User: What surface of the target does this binder cover? The target is an MxaD family protein from Cytophagales, and the binder is an 89-residue minibinder.

Target: MKKSEQTVELNINATPEAAWEVIGAVTGVEKWLGAMIKGSRVEGQNRFCTIDGGVEFREDILKIDNENMEFKYGIPEQPMMPVDNIIGSMKVSKGTDGKAVVRWHWTFDVAEENEAQAKEMLAGAGNVGIKGIEELIASQVTA

Starting binder: RVIYSEMSREEAREFRREMREEFRDSLRDLLEEVREEGDMDSARRVFRRYARNNNSFALMALAMYLEGMDDDELKEALKKLEKILKEME

Here is the predicted structure of the unmutated complex.
């Protein structure tokens, strides 16, 4: 077992404030990451995310910083990837064009033979998720 | 309501194994279909189909990501995925 990490960072066609409204709400993950997450709910200091089969995994809500637009969470164990002790961080900042830059960073424990798979799964999930945030915001403006 | 961390060790291990197998099998099928294509635009049509319909939700997300790559990025990503599949088998 070793510690590893992955980062996805995308500039999206939305304001930092709109992006943070989605991320900082903590609930509603299924609205922008529905390929993987079928439902989400908050109970106390935990978020529960539903995956295929009606199974939930528990996340620890570690930090919601509205001033710095940063959300941090922990997933000690989950069945989707061959990793444990995920610490996820989503940060919104303002790009040079004035639009949102969304950075999603993970650290995790992984066996060396599984590291490449885990990093690719997270790259996919992160890209699809951040694009999903952009699409969700766009749909709310035109609806 | 079933929470993963509240499963028995045996149930949790089996569920994680099942999810890994679904991803592996879907990845194998995806890469086999891509090998049969003669160009990257045809490969992207395969990715689009998998992005909409697959037993592995993680693979669906990956397929969406692959569809958006340029040719150079895609060639490199496909090499990584072939290696990953080999390691999973």
């Amino acid at each position: 077992m070793k510690k590893s990490e992955q980062t996805v960072e995308l500039n999206i066609n939305a304001t930092p404030e709109a992006a943070w409204e989605v991320i900082g709400a903590v609930t509603g993950v299924e609205k922008w990451l529905g390929a993987m997450i079928k439902g989400s709910r908050v109970e106390g200091q935990n978020r529960f995310c539903t995956i295929d089969g009606g199974v939930e995994f528990r996340e620890d809500i570690l930090k919601i910083d509205n001033e710095n637009m940063e959300f941090k969470y922990g997933i000690p164990e989950q069945p989707m990837m061959p990793v444990d002790n995920i610490i996820g961080s989503m940060k919104v900042s303002k790009g040079t064009d004035g639009k949102a830059v969304v950075r999603w960073h993970w650290t995790f424990d992984v066996a060396e033979e599984n590291e490449a798979q885990a990093k690719e799964m997270l790259a996919g999930a992160g890209n699809v998720g951040i694009k999903g945030i952009e699409e969700l915001i766009a749909s709310q403006v035109t609806a | 309501r079933v929470i993963y961390s509240e499963m028995s060790r045996e149930e949790a291990r089996e569920f994680r194994r099942e999810m890994r197998e679904e991803f592996r099998d879907s990845l194998r099928d995806l890469l086999e279909e891509v090998r049969e294509e003669g160009d990257m635009d045809s490969a992207r049509r395969v990715f689009r189909r998998y992005a909409r319909n697959n037993n592995s939700f993680a693979l669906m997300a990956l397929a969406m990501y692959l569809e958006g790559m340029d040719d150079d990025e895609l060639k490199e990503a496909l090499k990584k995925l072939e290696k990953i599949l080999k390691e999973m088998e």

Reply: It covers a strand edge at target Glu56, a largely nonpolar patch including Met36, Ile51, Pro79 and Met80, and a helix face from Ala116 to Val128. The binder's N-terminal loop pairs with the strand, while helices 1, 3 and 4 cover the rest. Structures and outcomes here are computed, not measured, with each effect judged by comparing predicted interfaces. The baseline is the best design so far.

User: What does F57P do?

Reply: It outperforms the starting design in silico by a wide margin and becomes the baseline. Binder Phe57, in helix 3, lies against the target's charged Lys38 and Asp52, whereas proline meets target Met36. A compact ring beside a nonpolar side chain is plausibly the better match.

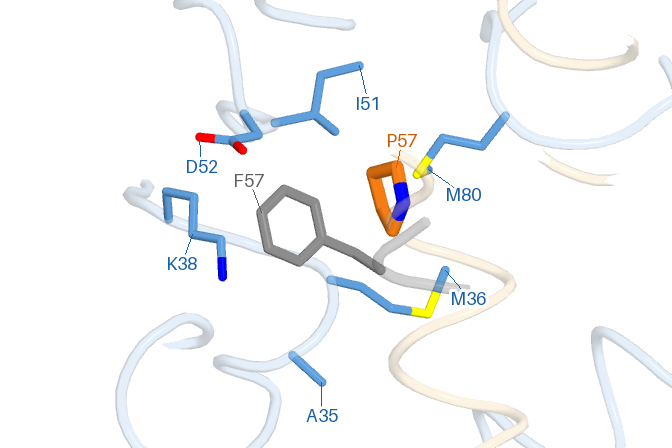
F57P near target Met36, Lys38 and Asp52, with the old side chain gray, the new one orange and target residues blue. Throughout, dashed lines are the polar contacts of just the one model drawn; the description keeps to bonds found in a majority of the models.

User: And R16M+F23Y?

Reply: That design underperforms badly in silico. In helix 1, binder Arg16 forms a salt bridge with target Asp84 and hydrogen bonds to the backbone of Gln78 and Val83, while binder Phe23 touches target Met121. The mutant cannot be placed reliably. Methionine cannot make arginine's polar bonds, a likely cause, though tyrosine's hydroxyl may contribute.

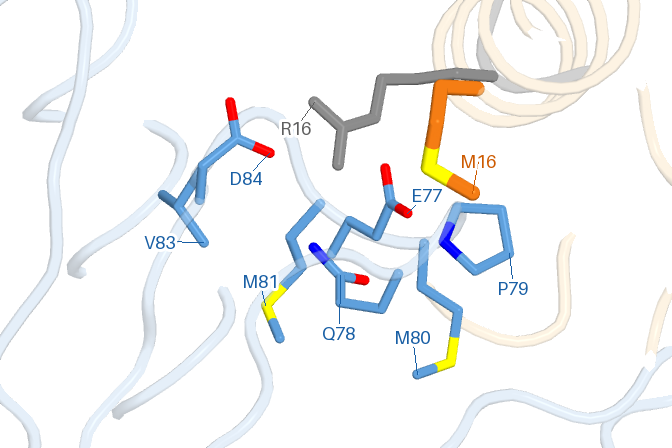
R16M overlaid on the baseline pose, near target Gln78, Val83 and Asp84.

User: What about E11D+Y65M?

Reply: It performs on a par with the baseline, which stays. Neither acid at binder position 11 has a lasting target contact. In helix 3, methionine covers target Ala123, Gly124 and Asn127 just as Tyr65 does, suggesting that the ring is dispensable.

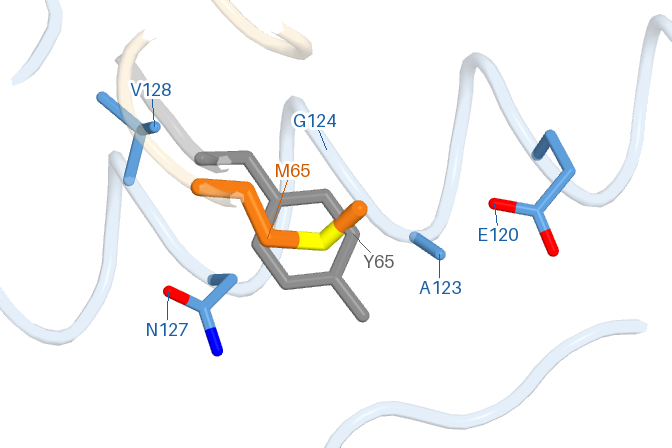
Y65M beside target Ala123, Gly124 and Asn127.

User: How does F15I+Y65L fare?

Reply: It underperforms in silico. Binder Phe15, in helix 1, rests on target Ile51, Val55 and Pro79, while isoleucine only grazes the last two. Leucine keeps the partners of binder Tyr65, although nearby Ala61 shifts from target Met36 to Gly124. Either mutation could be responsible.

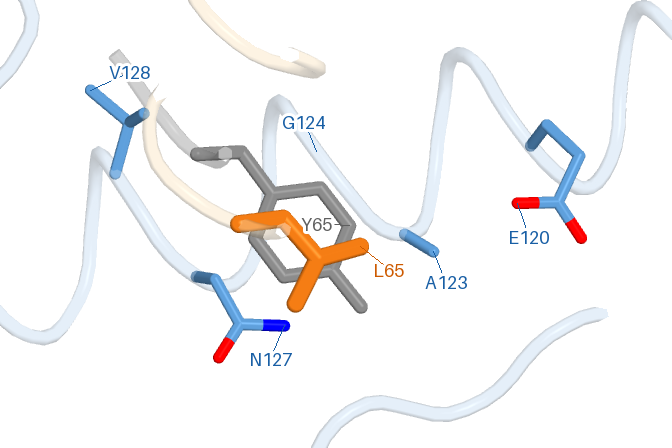
Y65L beside target Ala123, Gly124 and Asn127.

User: What happens with I3M+A58D?

Reply: In silico, it underperforms severely. The baseline's loop residue Ile3 lies on target Phe48, and its Ala58, in helix 3, sits just within reach of target Met36, Met80 and Met121. The mutant has no dependable pose. A charge among three methionines is probably costly, but its effect is not separated from that of I3M.

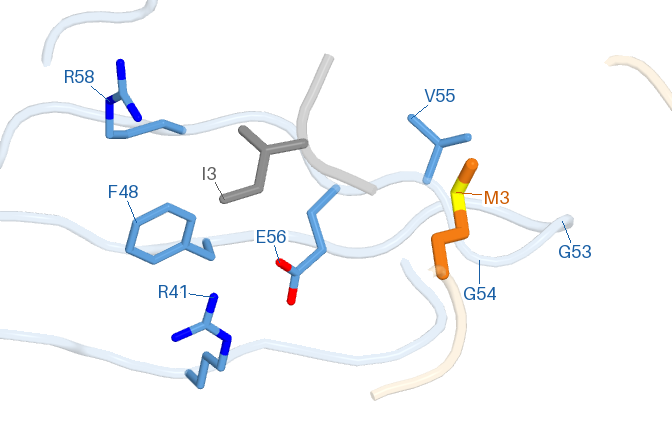
I3M overlaid on the baseline pose, near target Arg41, Phe48 and Glu56.

User: And F15Q?

Reply: The result is about level, and the baseline keeps Phe15. Glutamine retains target Pro79 but gives up Ile51 and Val55. That tolerance suggests lost packing at position 15 does not by itself explain the F15I+Y65L result.

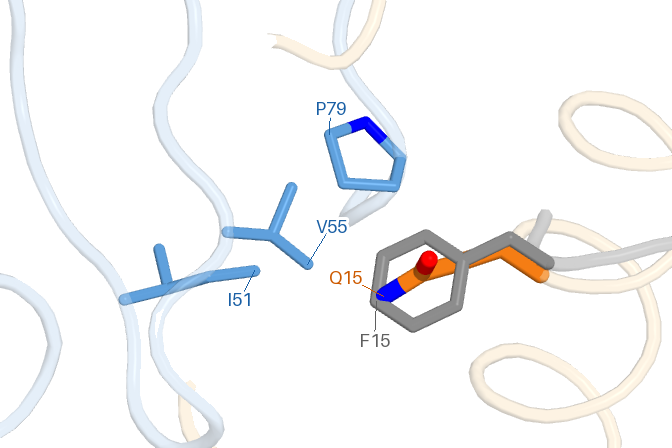
F15Q beside target Ile51, Val55 and Pro79.

User: What does E6V+L62V do?

Reply: This pair greatly underperforms in silico. Binder Glu6, in the N-terminal loop, forms a salt bridge with target Arg58 that valine cannot make. Binder Ile3 and Ser5 also lose their packing against target Phe48 and Glu77. Position 62, in helix 3, only brushes target Glu120 with either side chain. A loosened loop is plausible, though L62V could disturb the binder's fold.

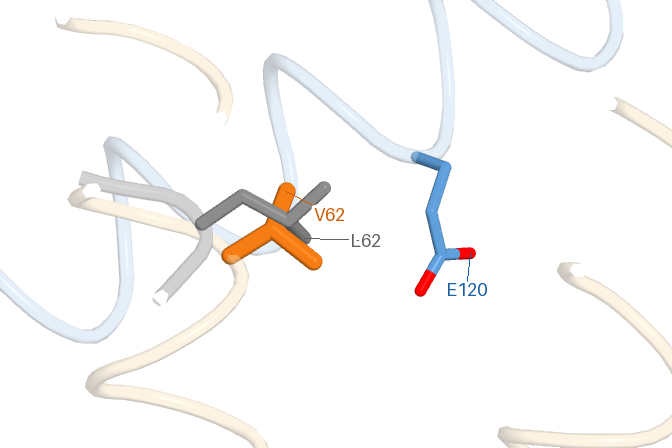
L62V near target Glu120.

User: How about A61W?

Reply: It underperforms the baseline in silico by a large margin. Binder Ala61, in helix 3, touches target Met36, and tryptophan reaches Leu33, Ala125 and Val128 as well. Despite the added contacts, its bulk may keep the helix from seating closely.

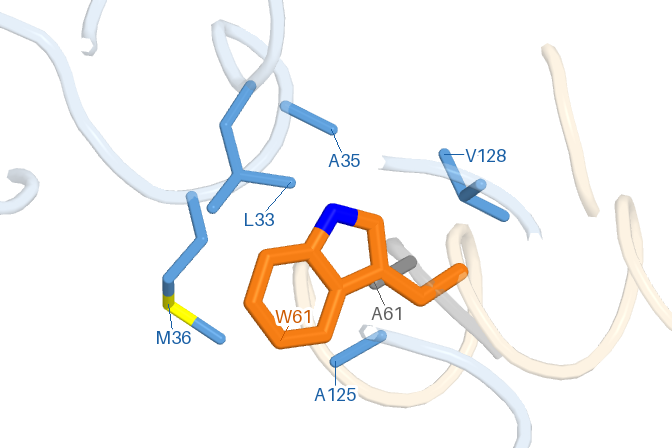
A61W among target Leu33, Met36, Ala125 and Val128.

User: And A58E?

Reply: The design underperforms heavily in silico. Where alanine scarcely meets the target's methionines, glutamate presses against Met80 and Met121, and binder Pro57 loses target Met36. This single mutation suggests that a larger, charged side chain suits the patch poorly, consistent with the design containing A58D.

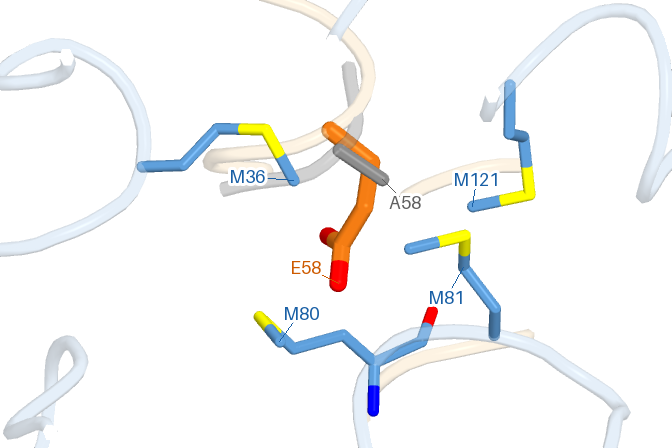
A58E among target Met36, Met80 and Met121.

User: What comes of V2E?

Reply: In silico it underperforms. Both residues at this loop position make a backbone hydrogen bond with target Glu56, so the contacts do not explain the loss. Repulsion between the two acids is one possibility.

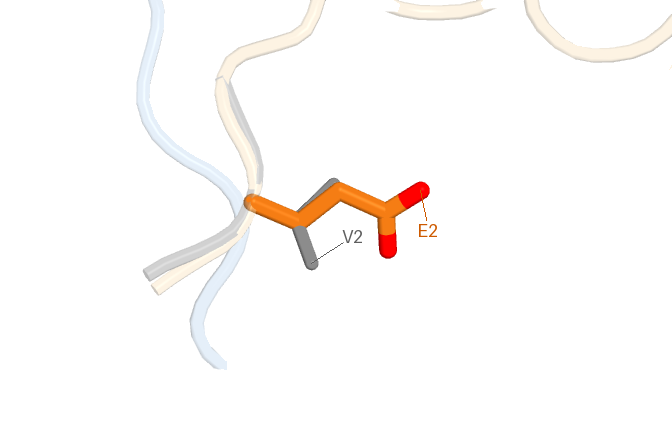
V2E, with no target residue close enough to be drawn.

User: What about S5L+I84M?

Reply: It underperforms sharply in silico. Binder Ser5 hydrogen bonds to target Arg58 and touches Glu77, while binder Ile84, in helix 4, rests on target Ala116, Gln117 and Glu120. The mutant's placement is uncertain. Leucine lacks serine's hydroxyl and methionine is more flexible than isoleucine, so either could matter.

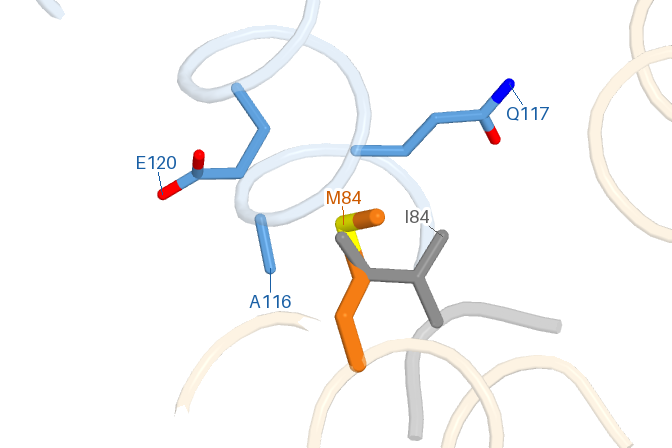
I84M beside target Ala116, Gln117 and Glu120.

User: And S5H?

Reply: This mutation alone makes the design greatly underperform in silico. Serine fits against target Arg58 and Glu77, but with histidine no reliable pose emerges. Together with the S5L design, this suggests that the position needs a small polar side chain.

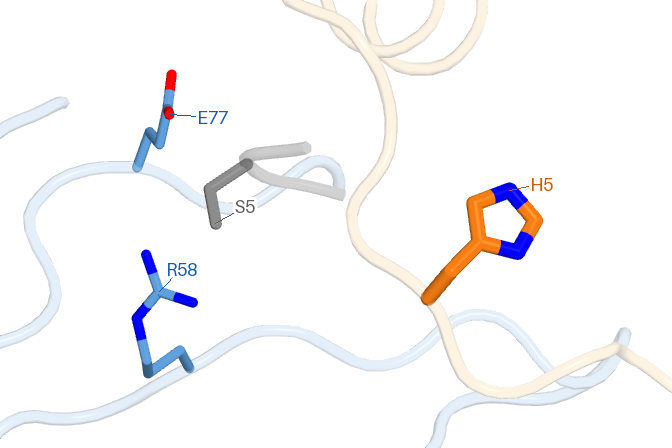
S5H overlaid on the baseline pose, near target Arg58 and Glu77.

User: How does Y65D+M88G do?

Reply: It underperforms drastically in silico. Binder Tyr65 covers the target helix around Gly124, and binder Met88, in helix 4, touches target Gln117. The mutant has no trustworthy placement. Aspartate puts a short, charged group at a packing site, while glycine removes a side chain and may weaken its helix. Both could contribute.

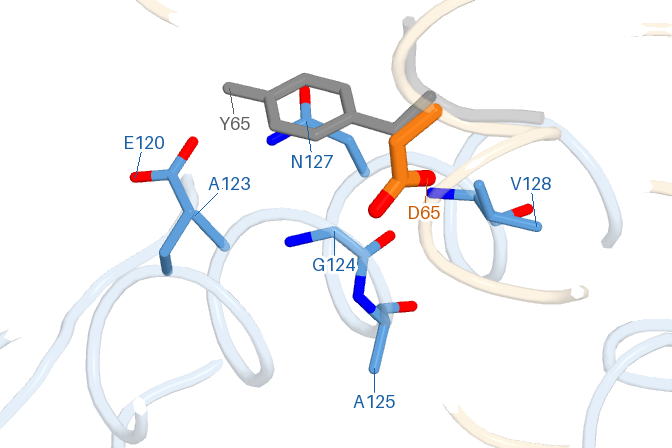
Y65D overlaid on the baseline pose, near target Ala123, Gly124 and Asn127.

User: What does Y4F+M60R do?

Reply: It outperforms the baseline in silico, and both mutations carry forward alongside F57P. Like tyrosine, binder Phe4 bonds to the backbone of target Glu56 and lies against Glu77, Gln78 and Pro79. In helix 3, Arg60 keeps methionine's contact with target Ala35, adding a hydrogen bond to its backbone and a salt bridge with target Asp52. These bonds may outweigh the like charge of nearby target Lys38, though neither mutation is tested alone.

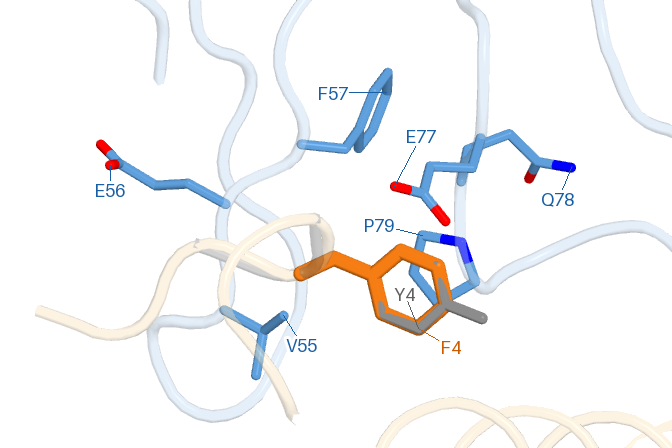
Y4F beside target Glu56, Glu77, Gln78 and Pro79.

User: And V2R+K80R?

Reply: It roughly ties with the new baseline and is not kept. Binder Arg2 preserves the backbone bond to target Glu56. In helix 4, Arg80 forms a salt bridge with target Glu120 as lysine does, so either positive side chain appears to serve.

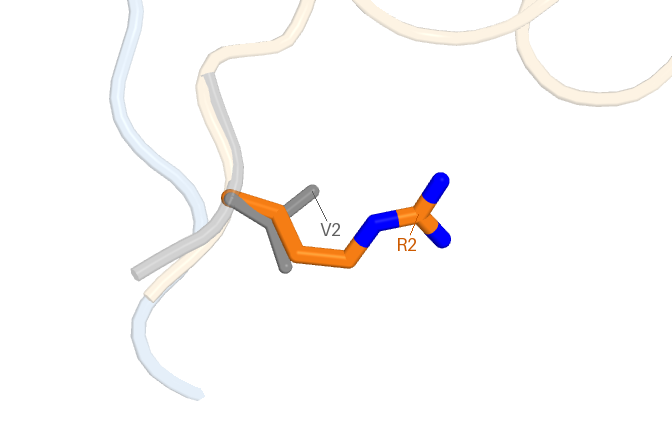
V2R, with no target residue near enough to show.

User: What about V2R+Y65M?

Reply: Performance is essentially unchanged, so the baseline stands. The backbone bond to target Glu56 persists, as expected of a contact that uses no side chain. Binder Met65 keeps target Gly124 and Asn127 but loses Ala123, with no evident net cost.

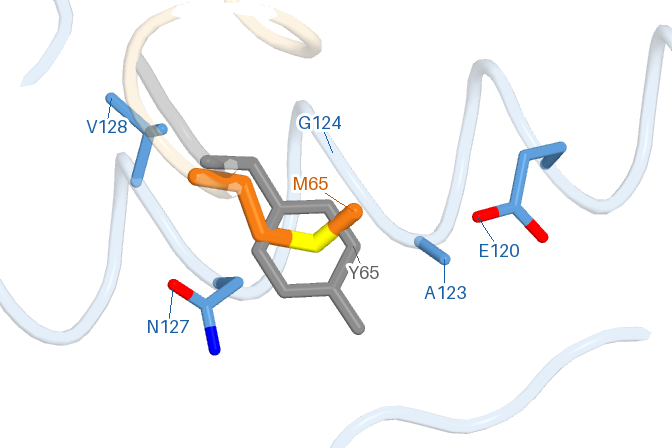
Y65M near target Ala123, Gly124 and Asn127.

User: Which design is best overall?

Reply: F57P+Y4F+M60R, which far outperforms the start in silico and has a confidently predicted interface.

Final binder: RVIFSEMSREEAREFRREMREEFRDSLRDLLEEVREEGDMDSARRVFRRYARNNNSPALRALAMYLEGMDDDELKEALKKLEKILKEME

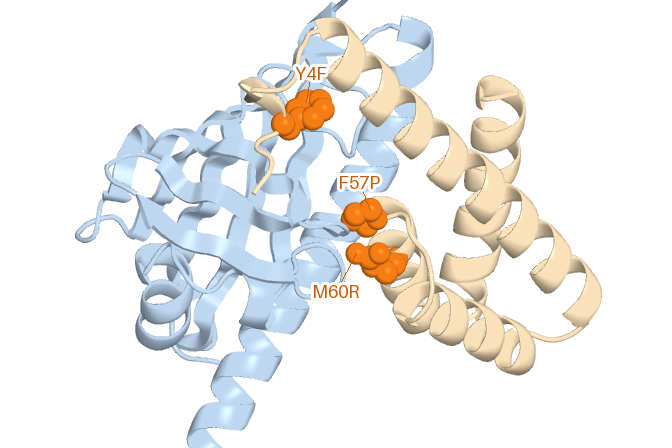
The final complex, with the target pale blue, the binder pale orange and the side chains changed by Y4F, F57P and M60R as orange spheres.

User: What does this target want from a binder?

Reply: The predictions favor an N-terminal loop whose positions 2 and 4 pair with the backbone of target Glu56, with an aromatic ring at 4, and Ser5 and Glu6 facing target Arg58. In helix 3 they favor compact nonpolar residues, Pro57, Ala58 and Ala61, against the target's methionines. The best design pairs binder Arg16, Arg60 and Lys80 with target Asp84, Asp52 and Glu120, respectively, and sets binder Phe23, Ile84 and Met88 against the target helix, although these positions are only tested in double mutations.

The binder tolerates arginine at 2 and 80, glutamine at 15 and methionine at 65. The predictions disfavor glutamate at 2 or 58, tryptophan at 61 and larger side chains at 5. With less certainty, they also argue against aspartate at 65 and against removing the charges at 6 and 16.